Side-chain preferences of an antibody Fv against a bacterial isomerase

The surface covered by the antibody comprised a long loop, a short helix with the loop that follows it, and two strands of trans-2,3-dihydro-3-hydroxyanthranilate isomerase from Actinomycetota. All structures and binding effects described here were model predictions, and experiments might show otherwise.

Target sequence: MRVDIAWWDLDGTSATIDALRTHLRDGAAGPWAEVPGLRLKFWMADRDRNRWGAVMLWENDRPAELPPNLAAGLIGHPPNHRMSFEIEATVEGRYSHPGLDGLGPALET

Starting Fv: VH: QITLKESGPTLVKPTQTLTLTCTVSGFSLTKYYVNWIRQPPGKALEWLGVIYTLGLTDYNAAFMSRLTITKDNSKNQVVLTMNNMDPVDTATYYCARTSPWIISFDFDYWGQGTLVTVSS VL: DIQMTQSPSSLSASVGDRVTITCKASQDISNFLAWYQQKPGKAPKLLIYDARIRYTGVPDRFSGSGYGTDFTFTISSLQPEDIATYFCQQTGGTTKTFGQGTKLEIK

Numbering ran sequentially along each chain, without an antibody scheme. Binder residues carry the prefix HC (heavy chain) or LC (light chain), and unprefixed residues belong to the target. Each trial was built on, and compared with, the best design so far, termed the reference.

In trial 1, the HC T53→L variant was predicted to bind about as well as the starting design, which remained the reference. In CDR-H2, threonine had only grazed G73 and G76, and leucine did little more, brushing A72 as well.

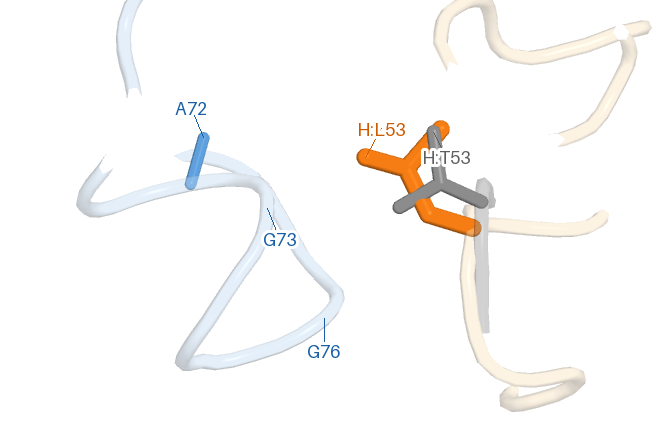
HC T53→L beside A72, G73 and G76, with the old side chain gray, the new one orange and target residues blue. Throughout, dashed lines are the polar contacts of just the one model drawn; the text follows the consensus of the predictions, so the two can differ.

Trial 2 placed HC W101→D and LC I53→A on the binder, and predicted binding rose. The CDR-H3 tryptophan had covered L66, P67 and P68, whereas aspartate rested on L66 alone. In CDR-L2, alanine settled against D61, which isoleucine had hardly reached, and HC D106 gained a salt bridge to R62. Smaller side chains may have let the long loop sit closer, although neither mutation was isolated. Both were carried forward.

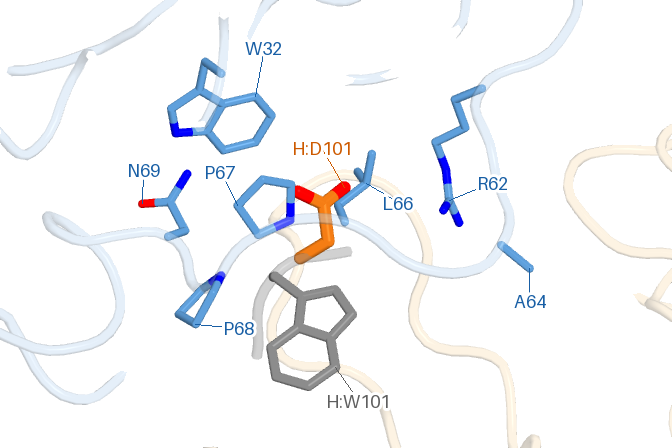
HC W101→D beside L66, P67, P68 and N69.

Judged against the reference, the modelled hold of the LC Y49→R variant in trial 3 was firmer. This framework tyrosine had lain along R62, P63 and A64, hydrogen bonding to the backbone of the first and last. Arginine kept only the packing and bond at A64, but HC D101 gained P68 and a bond to the N69 backbone, and HC Y33 gained H77. The benefit may therefore have been indirect. The arginine was retained.

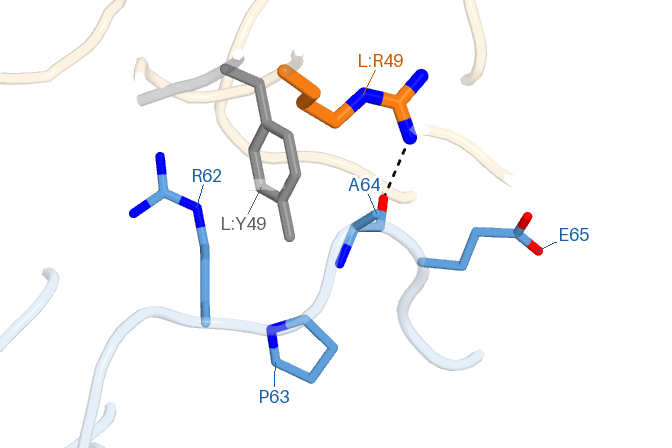
LC Y49→R beside R62, P63, A64 and E65.

In trial 4, HC D101→I with LC F32→Y amounted to a predicted loss for binding. Isoleucine still met P68, but its apolar side chain could not hydrogen bond to N69. In CDR-L1, tyrosine kept the phenylalanine's contact with R82 and lost M83. Either change could have been responsible, and neither was kept.

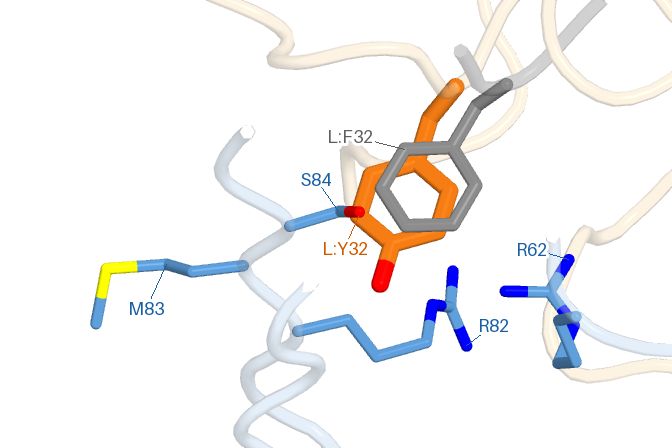
LC F32→Y beside R62, R82, M83 and S84.

Predicted affinity for the variant with LC R52→H and LC A53→Y, trial 5, went down. Histidine replaced a salt bridge to D61 with a hydrogen bond and packing, while removing a positive charge near R2. Tyrosine bonded to the R62 backbone, but both this position and LC R49 lost A64. Weaker charge pairing and crowding of the loop were both plausible causes.

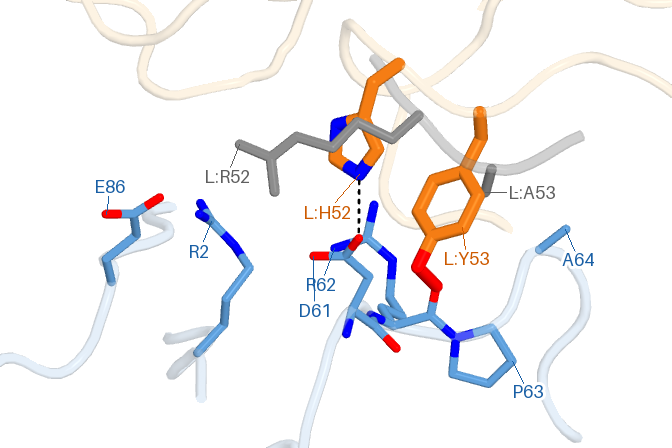
LC R52→H and LC A53→Y beside R2, D61, R62 and A64.

The binder with HC F105→W and LC N31→Q, trial 6, was computed to be weaker than the reference. Tryptophan added R82 to the existing P78 contact, and glutamine exchanged packing against R2 for hydrogen bonds to R2 and S84. However, HC D101 left P68 and N69 for R62, and LC F32 lost M83, which may have outweighed those additions.

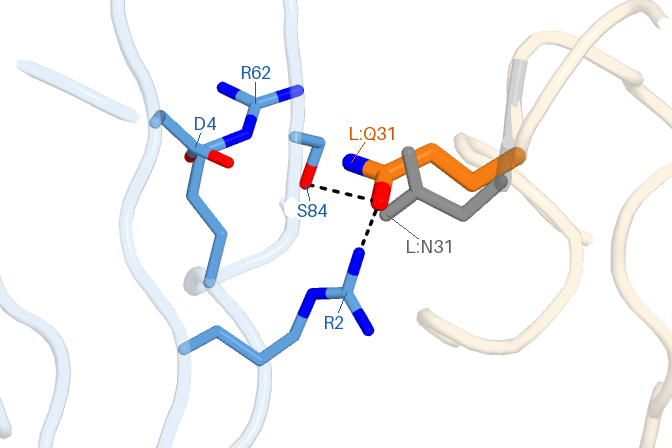
LC N31→Q beside R2, D4, R62 and S84.

In trial 7, the LC F32→T variant was predicted to bind less well. Phenylalanine had lain against R82 and M83, whereas threonine merely skimmed R62. The Fv shifted on the target, and HC D101 lost its loop contacts. A small polar side chain apparently could not replace the broad face that the ring presented to the strand.

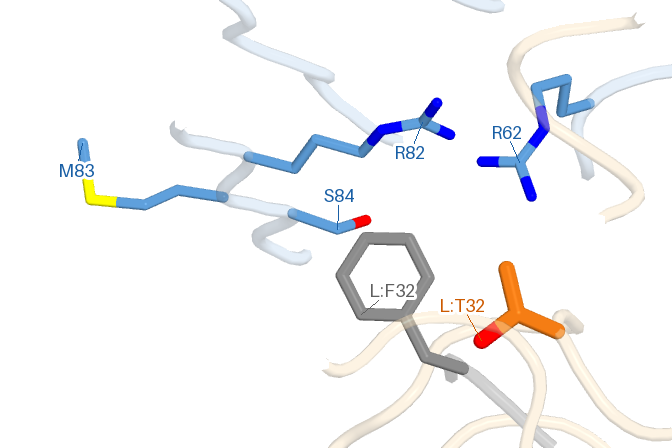
LC F32→T beside R62, R82, M83 and S84.

Trial 8 put HC D101→Q on the binder, and computed binding fell below the reference. Aspartate had engaged P68 and the N69 backbone, while glutamine made only glancing contact with E65 and L66. This single mutation suggested that a short carboxylate, a good hydrogen-bond acceptor, fitted the loop better than a longer neutral amide.

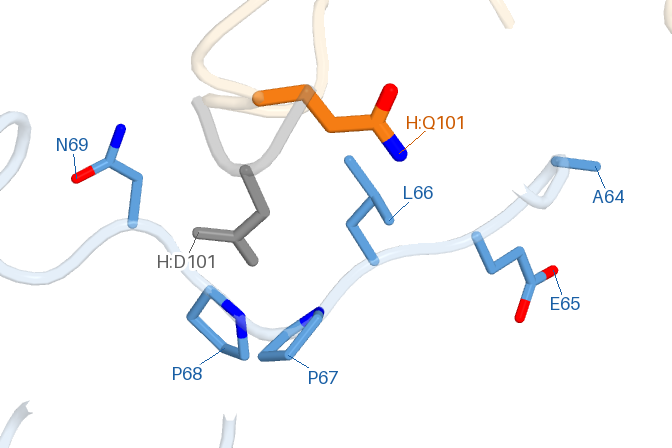
HC D101→Q beside the loop from A64 to N69.

Against the reference, the predicted hold of the variant with HC P100→S and LC N31→W, trial 9, was neither firmer nor looser. Serine bonded to the L66 backbone where proline had made little contact, and tryptophan lay along S84, F85 and E86 where asparagine had met R2. HC D101 traded P68 and N69 for R62 and L66. Gains and losses seemed to cancel, and the reference stood.

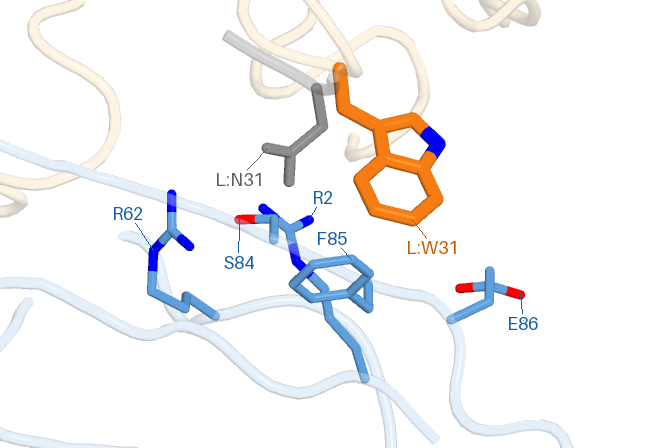
LC N31→W beside R2, S84, F85 and E86.

In trial 10, LC F32→Y with LC R49→Y represented a loss for modelled binding. LC Y32 packed against R82 and S84 and bonded to the M83 backbone, while LC Y49 recovered its contacts from R62 to A64. Yet HC D101 lost P68 and N69. This mirrored trial 3, consistent with LC R49 helping to position CDR-H3, although the second mutation prevented firm attribution.

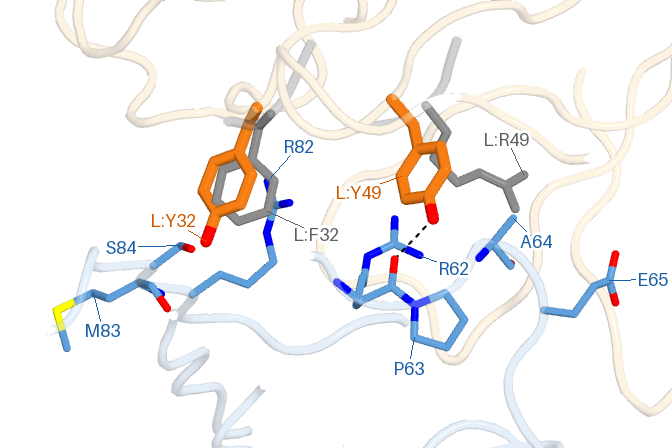
LC F32→Y and LC R49→Y beside R62 to E65 and R82 to S84.

With HC Y52→F and HC F105→W, in trial 11, predicted affinity declined. Phenylalanine lay against H77 and P78 as tyrosine had, and tryptophan preserved the contact with P78. The contacts did not explain this result.

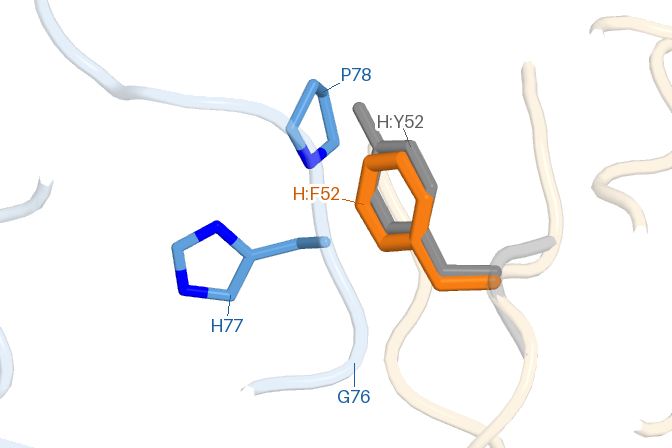
HC Y52→F beside G76, H77 and P78.

The binder with HC D101→R and LC F32→Y, trial 12, was predicted to be far weaker than the reference. Arginine kept P68 but bonded to the backbone of L66 instead of N69. Tyrosine only brushed the strands, and LC R49 lost A64. A long cation may have been particularly unsuitable in place of aspartate, since the same tyrosine had accompanied a smaller decline with isoleucine.

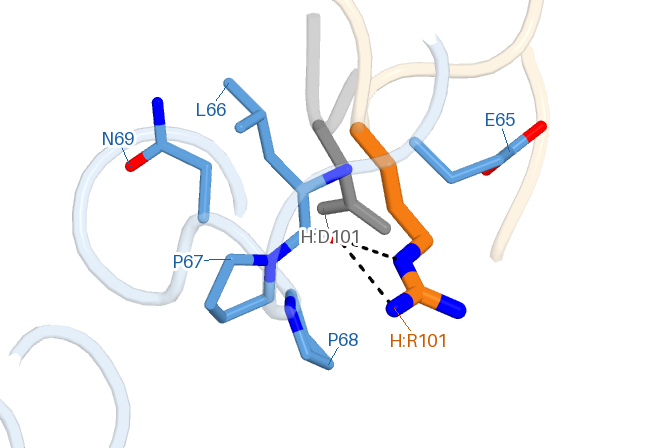
HC D101→R beside the loop from E65 to N69.

In trial 13, the variant with LC D50→W and LC A53→F was predicted to bind far worse. Aspartate had formed a salt bridge with R62, and alanine had sat against A64. The variant could not be placed reliably, so its contacts were unknown. Removing a charge pair while forcing two rings against the loop offered a possible explanation.

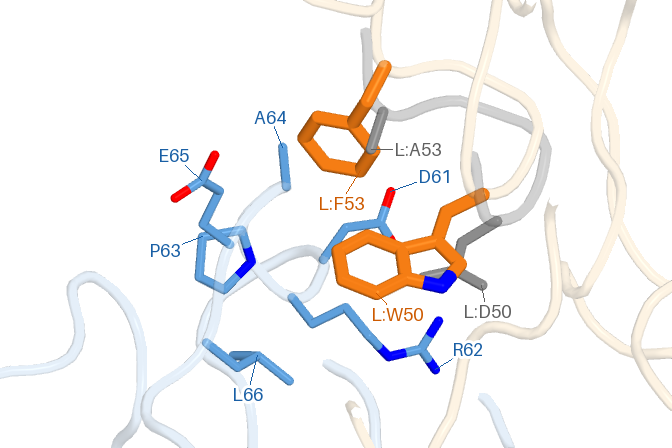
LC D50→W and LC A53→F beside the loop from D61 to L66.

Trial 14 introduced HC Y33→V and HC I102→E, and predicted binding dropped far below the reference. The CDR-H1 tyrosine had rested on H77 and P78, but valine found no stable partner. Glutamate, replacing an isoleucine that scarcely met A64, paired with K41 and touched N69. The pose shifted and HC D101 lost P68 and N69, so the new salt bridge seemed poor compensation.

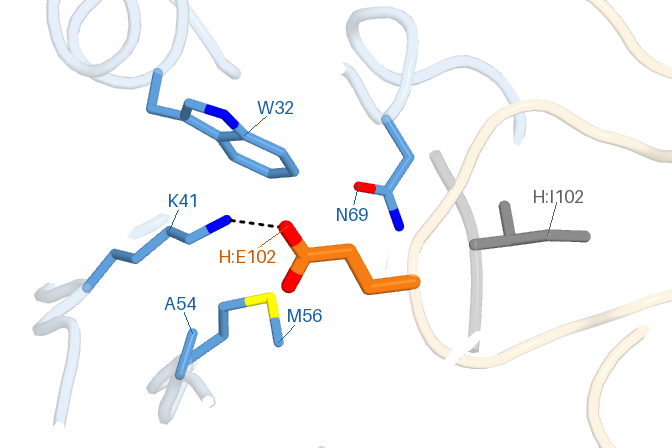
HC I102→E beside W32, K41 and N69, with the old binder laid onto the new pose.

Judged against the reference, the computed hold of the variant with HC Y33→N and LC R52→I, trial 15, was far looser. The mutations removed both the ring against H77 and P78 and the salt bridge to D61. No dependable pose emerged, and the two effects could not be separated.

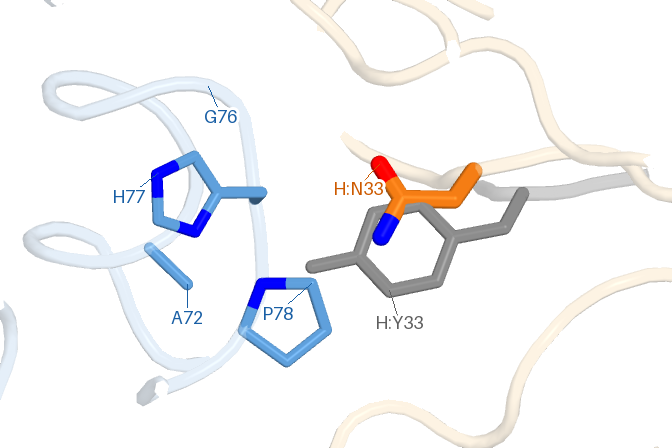
HC Y33→N beside A72, G76, H77 and P78.

In trial 16, HC T53→L with HC F105→L was a predicted gain for binding. Where threonine had grazed G76, HC L53 packed against G73 and G76 and formed a main-chain hydrogen bond with the latter. Glycines leave the backbone exposed, which plausibly suited an aliphatic side chain. HC L105 kept P78 and added R82. Because HC T53→L alone had been neutral in trial 1, the gain may have depended on HC L105 or on the intervening mutations. Both leucines entered the reference.

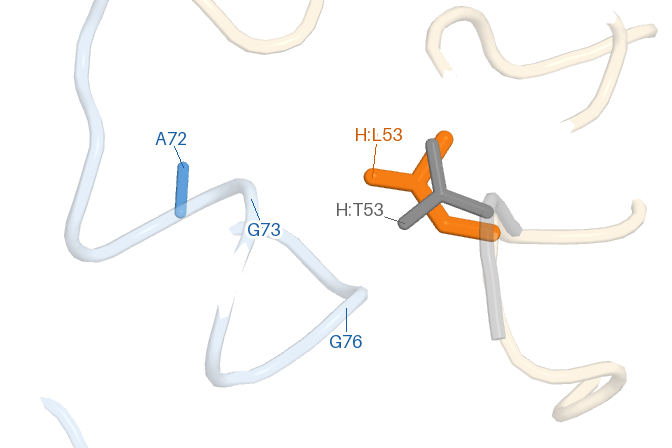
HC T53→L beside A72, G73 and G76.

Predicted affinity for the variant with HC Y52→I and HC D101→V, trial 17, fell sharply. Tyrosine had covered H77 and P78, and aspartate had held P68 and N69. No reliable placement was obtained, but branched apolar side chains could supply neither an aromatic face nor the aspartate's hydrogen bond.

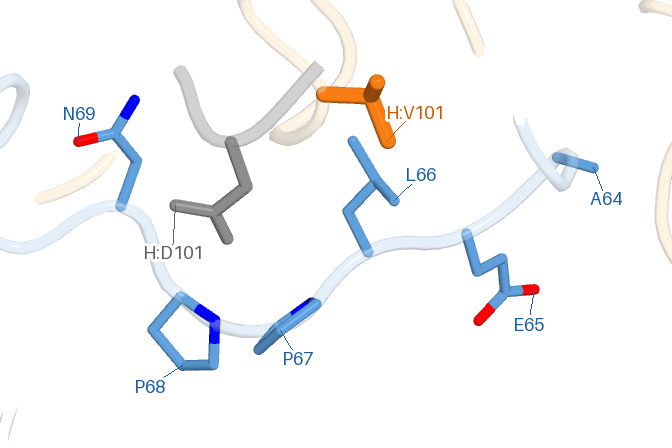
HC D101→V beside A64 to N69, with the variant laid onto the earlier design's pose.

The binder with HC L53→Q and HC L105→W, trial 18, was computed to be much weaker than the reference. Glutamine bonded to the A72 backbone and still touched G76, but lost G73 and the main-chain bond. Tryptophan retained P78 and R82, while HC Y33 and HC L56 lost H77 and HC D101 lost P68. Its bulk may have displaced neighbouring loops, although glutamine could also have contributed.

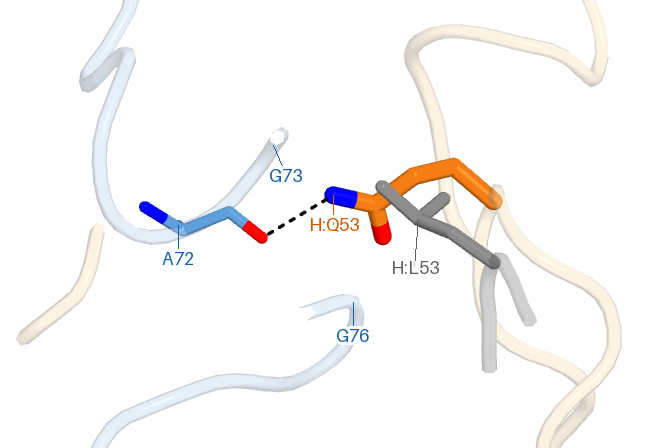
HC L53→Q beside A72, G73 and G76.

The best design overall was that of trial 16, carrying HC T53→L, HC W101→D, HC F105→L, LC Y49→R and LC I53→A. It was predicted to bind far better than the start, with an interface modelled at moderate confidence.

Final Fv: VH: QITLKESGPTLVKPTQTLTLTCTVSGFSLTKYYVNWIRQPPGKALEWLGVIYLLGLTDYNAAFMSRLTITKDNSKNQVVLTMNNMDPVDTATYYCARTSPDIISLDFDYWGQGTLVTVSS VL: DIQMTQSPSSLSASVGDRVTITCKASQDISNFLAWYQQKPGKAPKLLIRDARARYTGVPDRFSGSGYGTDFTFTISSLQPEDIATYFCQQTGGTTKTFGQGTKLEIK

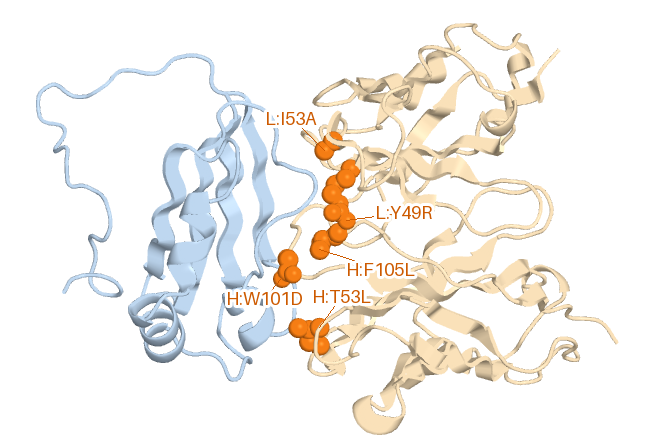
The final complex, with the target pale blue, the binder pale orange and side chains that differ from the start as orange spheres.

Taken together, the predictions favored aromatic rings at HC 33 and HC 52 against H77 and P78, phenylalanine at LC 32 against R82 and M83, and leucines at HC 53 and HC 105, over the glycines and against P78 and R82 respectively. Along the long loop they favored aspartate at HC 101 for the N69 backbone, arginine at LC 49 and a small residue at LC 53 beside A64, and the charge pairs of LC D50 with R62 and LC R52 with D61. Single mutations supported the choices at HC 101, LC 32 and LC 49, whereas the others rested on paired changes.

The predictions disfavored longer or apolar replacements for HC D101 and threonine at LC 32. Variants carrying tryptophan at HC 105, tyrosine at LC 32 or rings at LC 50 or LC 53 also fared worse, though always with a second mutation present. Added contacts were an unreliable guide, and no variant that pulled HC D101 away from P68 and N69 improved predicted binding.